Mutating a minibinder against a RusA family endonuclease

The binder covers a proline-rich surface, made mostly of loops with a few helical residues, on a RusA family crossover junction endodeoxyribonuclease from Bacilli. Structures and binding effects alike are computed here, and none is measured.

Target sequence: MKLIINEPPIPQSRPRFDSRNKRAYEKSNIKSYKQRIGYAARKEFKKPIERDIPLEIEMKFYIPIPQYLSKVKKNRLTLDKEVEYVTKKPDLDNLLKAILDGLNGIAYFDDGQVAKLKVEKVYSFNPRTEIEILALEEE

Starting binder, a 71-residue minibinder: DYEFEADRDGDTVEVTATDDDGRTATVEVDGDDDPAISPDMPLEYGDATVLLFNDEVYVYYDNDVDVVPLQ

A model of the two together, with the target as the first chain:
């Protein structure tokens, strides 16, 4: 099953604290982003994949290119091919956490069903996230 | 922490970061480019990358992304 989230990737952020009201909260942008991931997943999944089926998830994050890279002409060919790995923030673990949370309860009942992950991040002039969800067959 | 504001002025979008002390940094994004990418904004924990996407401004800074509506 393949999904494409056609918007810039947003990493899971640390909870914020409202000192006036003494409570932790999640920023609205990450909350809304995860809801949009869920909406995209509902178009492909009528029900979550059964609990006993182990899953592999593959994710490719297409990260906006900072100008100091994009304005150097020798970099443009590689950047156009979407093959340059990102070695700076956002961190890959925060990026994948947002995807897993957005899929939870929709593609699968619990992210504990995910037995295998393949994730990468590259620079792109077309920021997006490509997701593939595979049922692992035991052999 | 920084707060971000985005104001459209004709074909450009001005993005302003304000810190807790009231200090500001500003970049302009060409609103006609697709994708529109601004000069990097040097902030306390490194440069911020600014992207205009679907009439919203995405600011990648540190390990966070702020989504800023256009005014």
């Amino acid at each position: 099953m393949k999904l494409i989230i056609n918007e810039p990737p947003i990493p899971q952020s640390r909870p914020r604290f409202d000192s006036r009201n003494k409570r932790a909260y999640e920023k609205s942008n990450i909350k809304s982003y995860k809801q949009r991931i869920g909406y995209a997943a509902r178009k492909e999944f009528k029900k979550p994949i059964e609990r006993d089926i182990p899953l592999e998830i593959e994710m490719k994050f297409y990260i906006p290119i900072p100008q100091y890279l994009s304005k150097v002409k020798k970099n443009r060919l590689t950047l156009d091919k979407e093959v340059e790995y990102v070695t700076k923030k956002p961190d890959l673990d925060n990026l994948l956490k947002a995807i897993l949370d957005g899929l939870n309860g929709i593609a699968y009942f619990d992210d504990g069903q995910v037995a295998k992950l393949k994730v990468e991040k590259v620079y792109s002039f077309n920021p997006r996230t490509e997701i593939e969800i595979l049922a692992l067959e035991e052999e | 922490d920084y707060e971000f504001e985005a104001d459209r002025d004709g074909d450009t979008v001005e993005v302003t970061a304000t810190d807790d002390d009231g200090r500001t940094a500003t970049v302009e994004v060409d609103g006609d480019d697709d994708p529109a990418i601004s000069p990097d904004m040097p902030l306390e924990y490194g440069d911020a990358t600014v992207l205009l996407f679907n009439d919203e401004v995405y600011v990648y800074y540190d390990n966070d992304v702020d989504v800023v509506p256009l005014q």

The binder's strands lie across the target's P8, P11, P64 and P90, with the target's N29, Q67, K89 and D91 offering polar groups nearby. Each round mutates the template, meaning the best design so far, and is judged against it.

The first round makes V65→P in the binder's strand 7, where valine rests against the target's I10 and P11 and its backbone hydrogen-bonds to N29. Is the predicted effect on affinity positive, negative, or null? Negative. The variant cannot be placed reliably on the target. Proline lacks a backbone NH and fits strands poorly, so it probably disturbs this stretch.

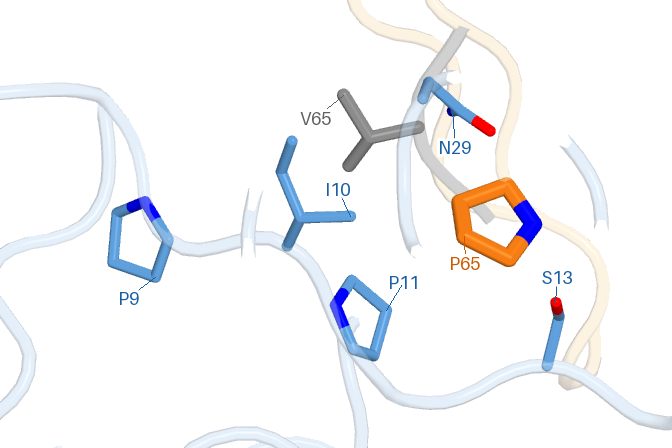
Binder mutation V65→P near the target's I10, P11 and N29, with the old side chain gray, the new one orange and target residues blue. These views use one predicted model apiece and draw its polar contacts as dashes; the text goes by what most predictions agree on, which may be fewer bonds.

The binder's F53, in strand 5, lies against the target's E7 and P8. How does F53→Q look for predicted binding? Unremarkable, with binding about unchanged. Glutamine keeps P8, gives up E7 and hydrogen-bonds to the target's backbone at P127, which may repay the loss of the ring. The template keeps phenylalanine.

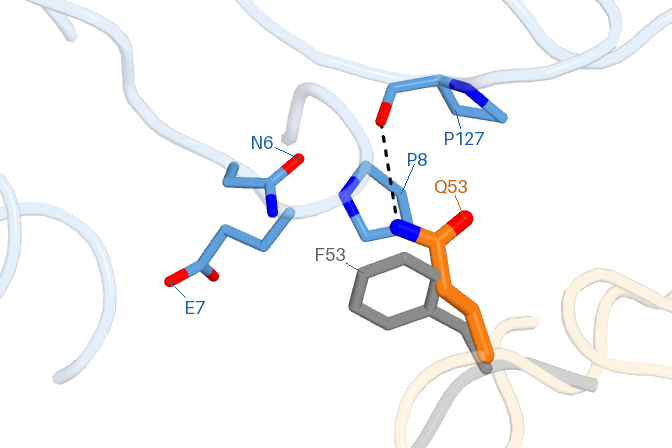
Binder mutation F53→Q beside the target's E7, P8 and P127.

Next come Y60→R and N63→Y together. The binder's Y60, in strand 6, touches the target's P8, P64 and P90 and hydrogen-bonds to the backbone of P9. Its loop residue N63 touches the target's K89 and D91 and hydrogen-bonds to D91 and N94. Might this variant be expected to bind more poorly? Yes, far more poorly, and no dependable pose emerges. A charge among prolines and a bulky ring in a compact polar site could each be responsible.

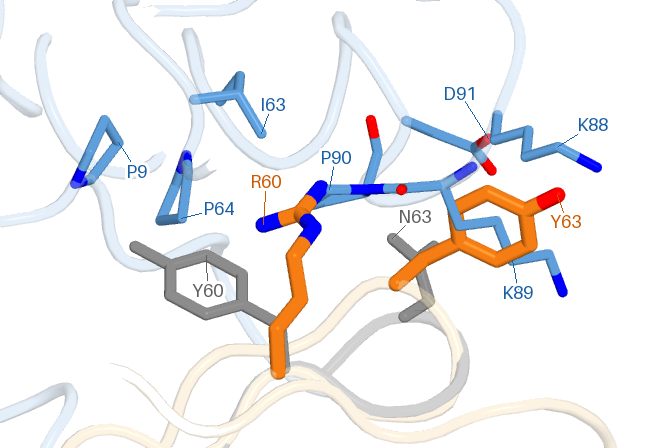
Binder mutations Y60→R and N63→Y laid onto the template's pose, near the target's P64, K89, P90 and D91.

The binder's D40, in strand 4, only grazes the target's P66, Q67 and Y68. In which direction does D40→R, paired with Y60→S at the proline cluster, push predicted binding? Sharply downward, leaving the complex uncertain. Serine is probably too short to reach what tyrosine reaches, though the charge reversal may also contribute.

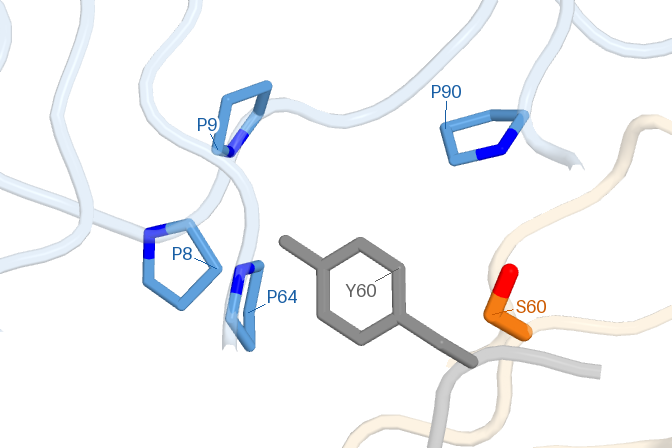
Binder mutation Y60→S among the target's P8, P9, P64 and P90.

In strand 5, the binder's T49 just brushes the target's P66. Is predicted binding better after T49→I, or not? Not better; about the same. Isoleucine settles against P66, and the binder's Y58 picks up the target's I10, but these nonpolar contacts apparently add little. Threonine stays.

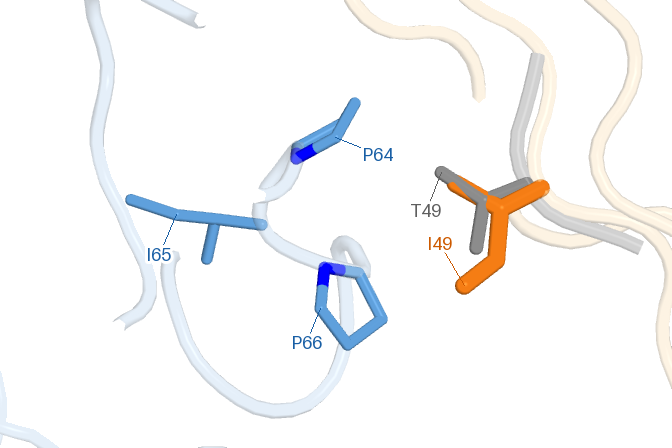
Binder mutation T49→I beside the target's P64, I65 and P66.

Further along that strand, the binder's L51 sits against the target's P8 and P64. Is the computed effect of L51→G on affinity positive, negative, or null? Negative, with no trustworthy placement. Glycine removes the side chain covering those prolines and may also loosen the strand.

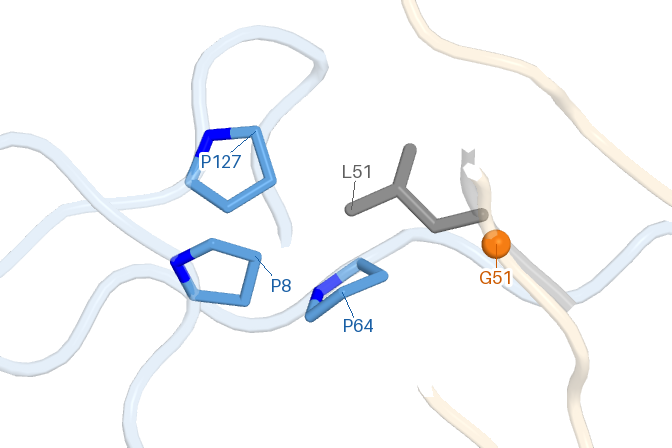
Binder mutation L51→G near the target's P8, P64 and P127.

The next round joins Y60→M, at the proline cluster, to D66→P in strand 7, where the binder's aspartate scarcely meets the target's N29. How does the pair look for modelled binding? Poor; binding deteriorates and the pose is unresolved. Methionine is nonpolar but lacks tyrosine's ring and hydroxyl, while proline may distort the strand. Their effects cannot be separated.

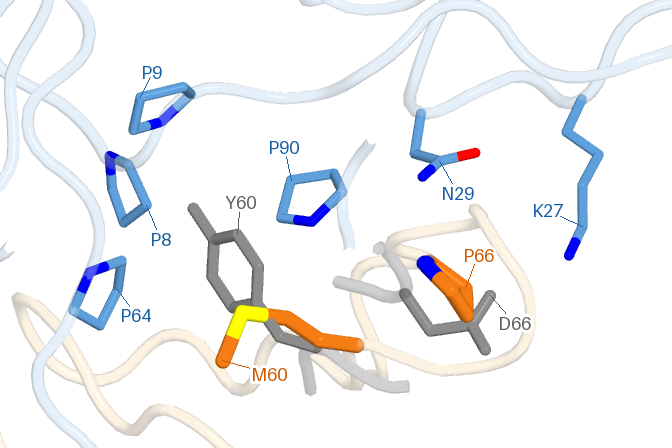
Binder mutations Y60→M and D66→P with the target's P8, P9, N29, P64 and P90.

Beside that lightly engaged D66, the binder's V67 leans on the target's N29. Might the variant with D66→Q and V67→Q be expected to bind more poorly? Yes, poorer binding is expected, and its position is in doubt. Losing a strand-favoring valine could matter, as could removing a negative charge near the target's K27.

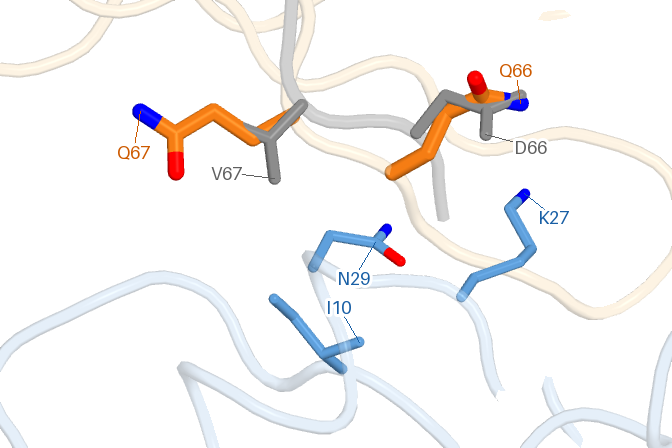
Binder mutations D66→Q and V67→Q laid onto the template's pose, near the target's I10, K27 and N29.

Now Y60→N alone replaces the binder tyrosine that spans the target's P8, P64 and P90 and bonds to P9. In which direction does it push predicted binding? Downward, without a convincing pose. This round isolates the tyrosine's importance. Asparagine can hydrogen-bond, but it probably lacks the reach and the flat face that suit proline rings.

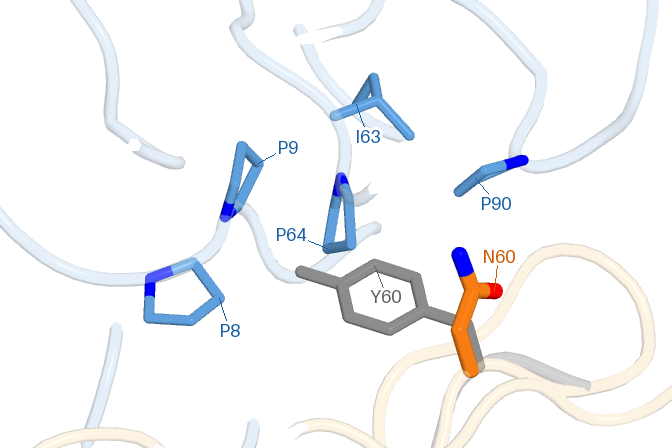
Binder mutation Y60→N laid onto the template's pose, among the target's P8, P9, P64 and P90.

The binder's E3, in strand 1, has no lasting target contact, and its loop residue S38 only skims the target's Q67. Is predicted binding better after E3→D with S38→T, or not? Better, yes. D3 remains uninvolved, while T38 hydrogen-bonds to the target's backbone at I65 and pairs backbone to backbone with Q67. The binder's D40 takes over from P39 in lying against Q67. Threonine's branching may steady the loop for these bonds, although this round does not isolate it. Both mutations enter the template.

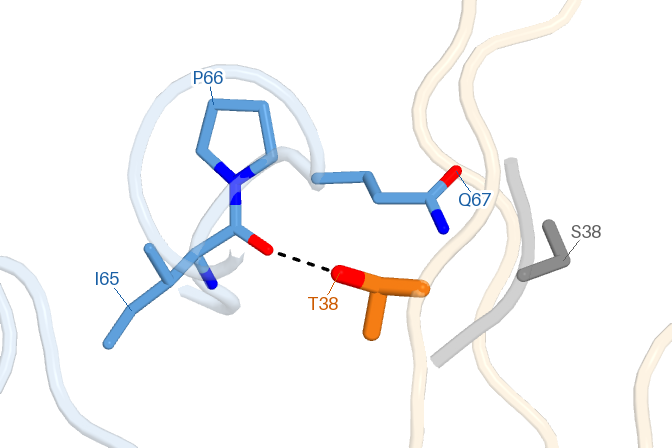
Binder mutation S38→T beside the target's I65, P66 and Q67.

The following round combines T49→N, where the binder lightly touches the target's P64, I65 and P66, with V65→A, where it meets I10, P11 and N29. Is the predicted effect on affinity positive, negative, or null? Negative, and the docking is unreliable. Alanine covers less of I10 and P11, and both mutations remove branched residues that favor strands, so either could be at fault.

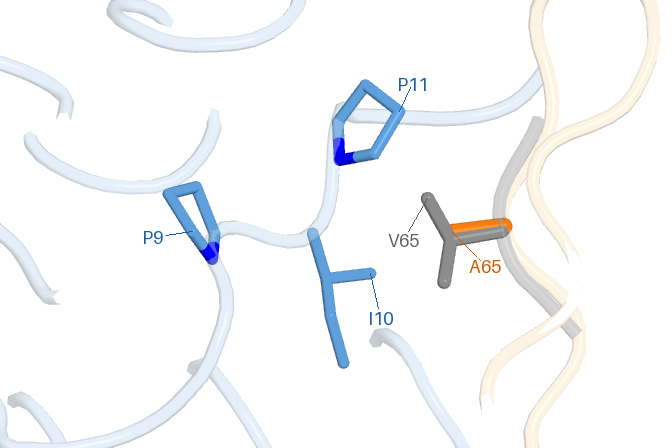
Binder mutation V65→A near the target's P9, I10 and P11.

In this template, the binder's D64, in strand 7, forms a salt bridge with the target's K27, and T38 holds the target's backbone at I65 and Q67. How does T38→D with D64→A look for computed binding? Poor; binding weakens and no clear pose is found. Aspartate cannot donate a side-chain hydrogen bond as threonine can, and alanine cannot form the salt bridge. Either loss might count.

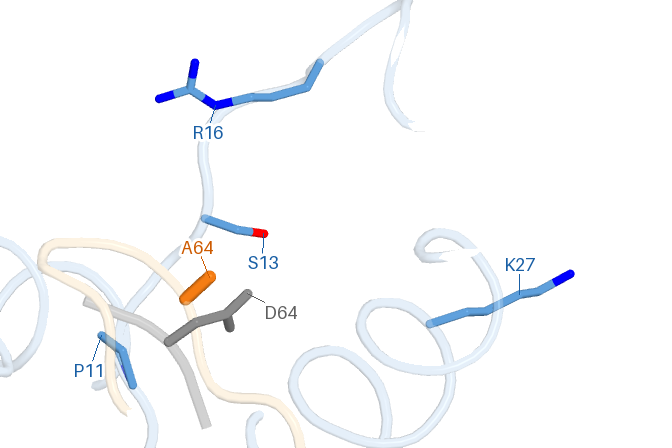
Binder mutation D64→A near the target's S13, R16 and K27.

Next, L51→F replaces the binder leucine on the target's P8 and P64, while D64→N neutralizes the partner of K27. Might this variant be expected to bind more poorly? No; binding should be similar. Phenylalanine keeps both prolines and adds the target's P127, whereas asparagine merely grazes S13. The binder's I37 and T49 gain contact with the target's R76 and P64, respectively, but T38 loses its hydrogen bonds and D40 loses one to the target's Y68. Gains may offset losses, and the salt bridge looks dispensable here. The template stands.

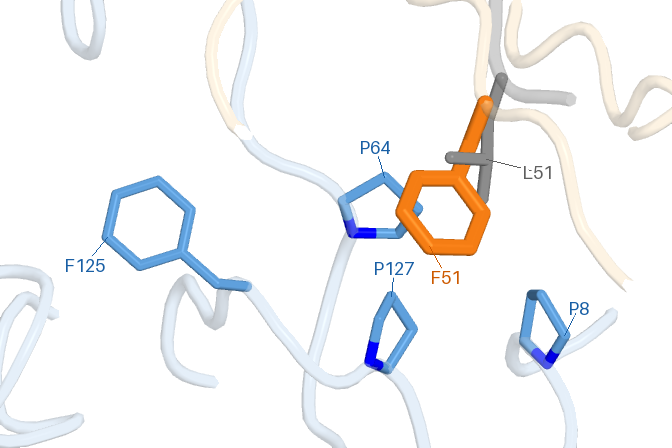
Binder mutation L51→F among the target's P8, P64, F125 and P127.

The binder's D19, in strand 2, makes no consistent target contact, unlike T38 with its bonds to the target's I65 and Q67. In which direction does D19→N with T38→S push modelled binding? Downward, with the placement uncertain. Serine keeps the hydroxyl but lacks the methyl group, which fits the idea that branching steadies this loop. A contribution from D19→N remains possible.

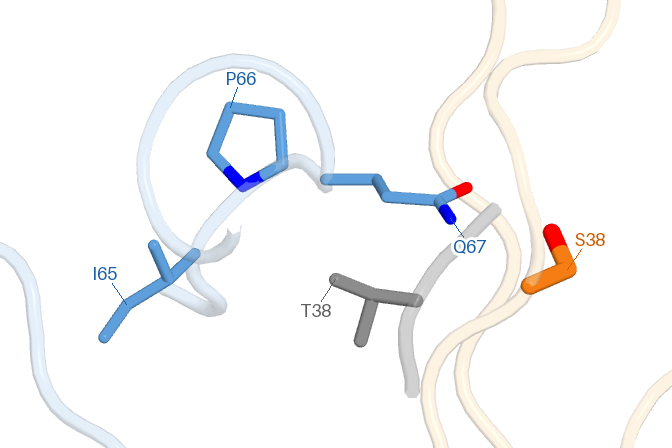
Binder mutation T38→S beside the target's I65, P66 and Q67.

The binder's D40 now rests on the target's P66 and Q67 and hydrogen-bonds to the backbone of Q67 and Y68, while L51 covers P8 and P64. Is predicted binding better after D40→P with L51→Q, or not? Not. It is worse. Proline still touches Q67 but loses the hydrogen bonds, and glutamine keeps P64 while trading P8 for P127. The missing bonds and a polar group against prolines are both plausible causes.

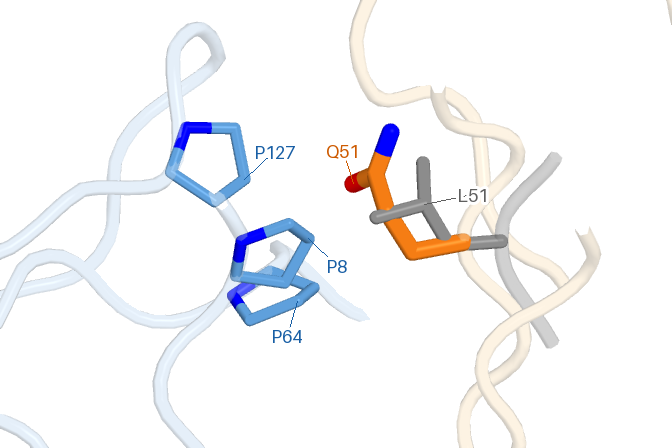
Binder mutation L51→Q near the target's P8, P64 and P127.

Another round pairs Y60→L, at the proline cluster, with D62→Q, at the binder loop residue that forms a salt bridge with the target's K89. Is the computed effect on affinity positive, negative, or null? Strongly negative, and no credible pose results. Leucine supplies nonpolar bulk but cannot reproduce tyrosine's bond to the target's P9, and the lost charge pair may deepen the damage.

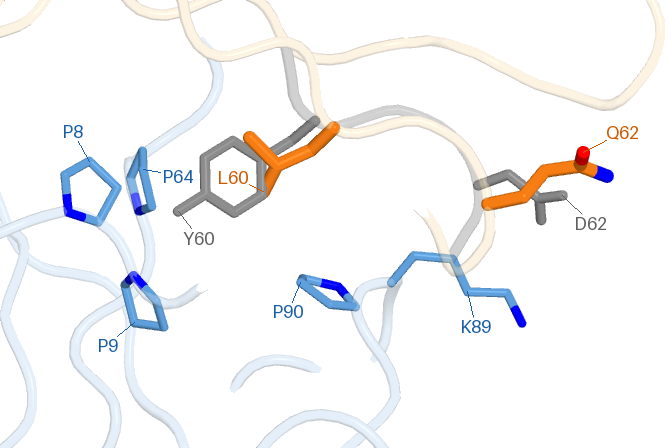
Binder mutations Y60→L and D62→Q with the target's P8, P9, P64, K89 and P90.

In strand 4, the binder's P39 now makes only glancing contact with the target's Q67. How does P39→Y look for predicted binding? Very promising: binding improves greatly. Tyrosine itself hardly touches Q67, so its own contacts do not explain the gain. Nearby, the binder's P35 moves from the target's F125 to P127, and A36 takes up F125. T38 swaps its backbone pairing with Q67 for another hydrogen bond to that residue's backbone, and L51 leaves P8. Removing proline may let this segment settle more favorably. Y39 joins the template.

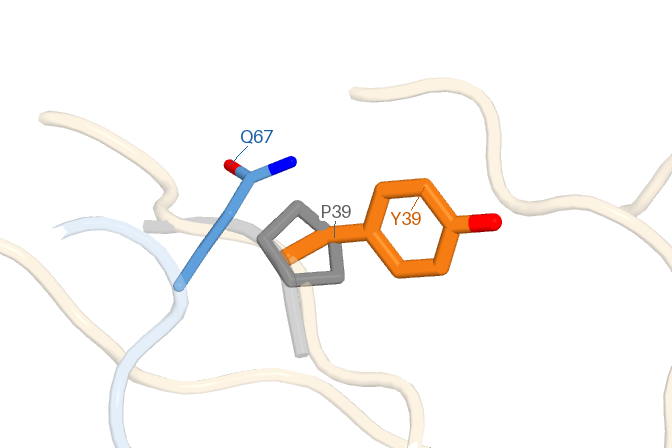
Binder mutation P39→Y beside the target's Q67.

The binder's D1 forms a salt bridge with the target's R16 in the starting design, but in this template neither it nor L70, near the other terminus, has a steady contact. Might the variant with D1→S and L70→I be expected to bind more poorly? No; it should bind better. Neither new residue engages the target consistently, so contacts offer no explanation. Both mutations are carried forward.

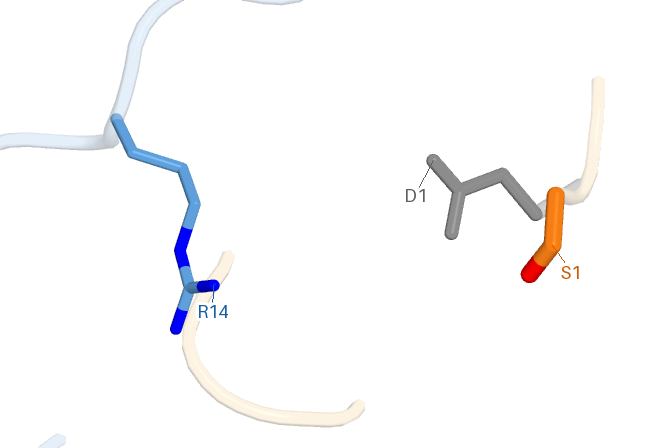
Binder mutation D1→S with the target's R14.

The binder's T38 hydrogen-bonds to the target's backbone at I65 and Q67, and T49 skirts P64, I65 and P66. In which direction does T38→S with T49→N push predicted binding? Steeply downward. Serine bonds to the same target residues through its backbone instead, and asparagine has no stable contact. The binder's P35 and A36 exchange partners, I37 meets the target's Q67, and D40 loses the bond from its own backbone to Q67. The segment seems to shift without the branched threonines, though neither mutation can be blamed alone.

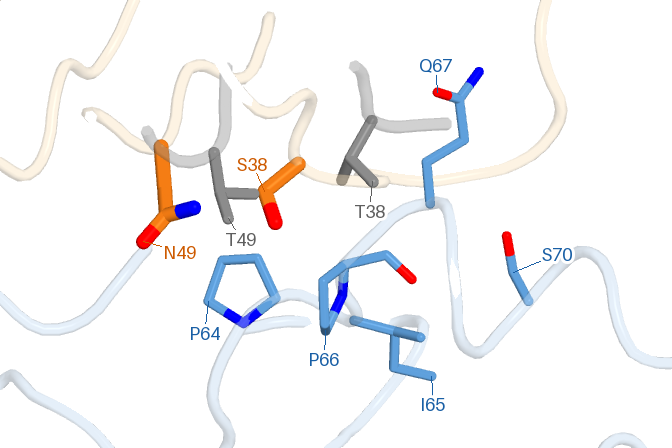
Binder mutations T38→S and T49→N near the target's P64, I65, P66 and Q67.

The best design is therefore the template carrying D1→S, E3→D, S38→T, P39→Y and L70→I. It is predicted to bind far better than the start, with a confidently modelled interface.

Final binder: SYDFEADRDGDTVEVTATDDDGRTATVEVDGDDDPAITYDMPLEYGDATVLLFNDEVYVYYDNDVDVVPIQ

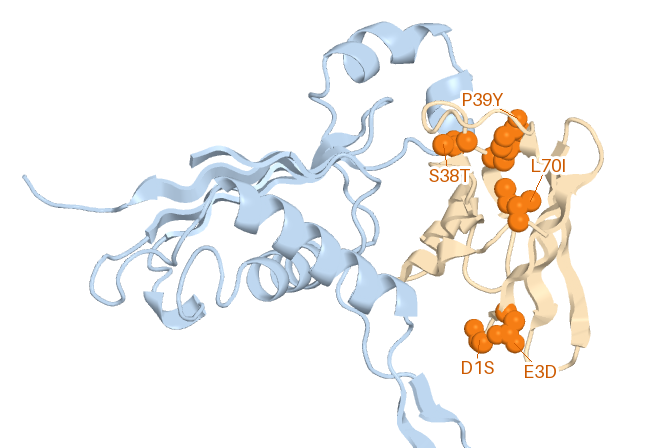
The whole final complex, with the target pale blue, the binder pale orange and side chains that differ from the start as orange spheres.

Against this target, the predictions favor tyrosine at binder position 60, with its ring among the target's P8, P64 and P90 and a hydrogen bond to P9. Every variant replacing it fares worse, though only asparagine is tried alone. Around it, they favor a substantial nonpolar side chain at binder position 51 and valine at 65, against the target's I10 and P11. The binder's D62 and N63 supply a negative charge for the target's K89 and a compact amide for D91 and N94, while D66 pairs with K27 and V67 meets N29. None of these is tested singly.

Along the target's I65 to Y68, the predictions favor hydrogen bonds to the backbone from the binder's T38 and D40, with tyrosine in place of proline between them. Binder position 53 tolerates glutamine, 49 tolerates isoleucine, and 64 can lose its charge, at least alongside F51. The predictions argue against proline in the contacting strands, glycine at 51 and any of the tested replacements for Y60, and, from paired mutations only, against serine or aspartate at 38 and asparagine at 49.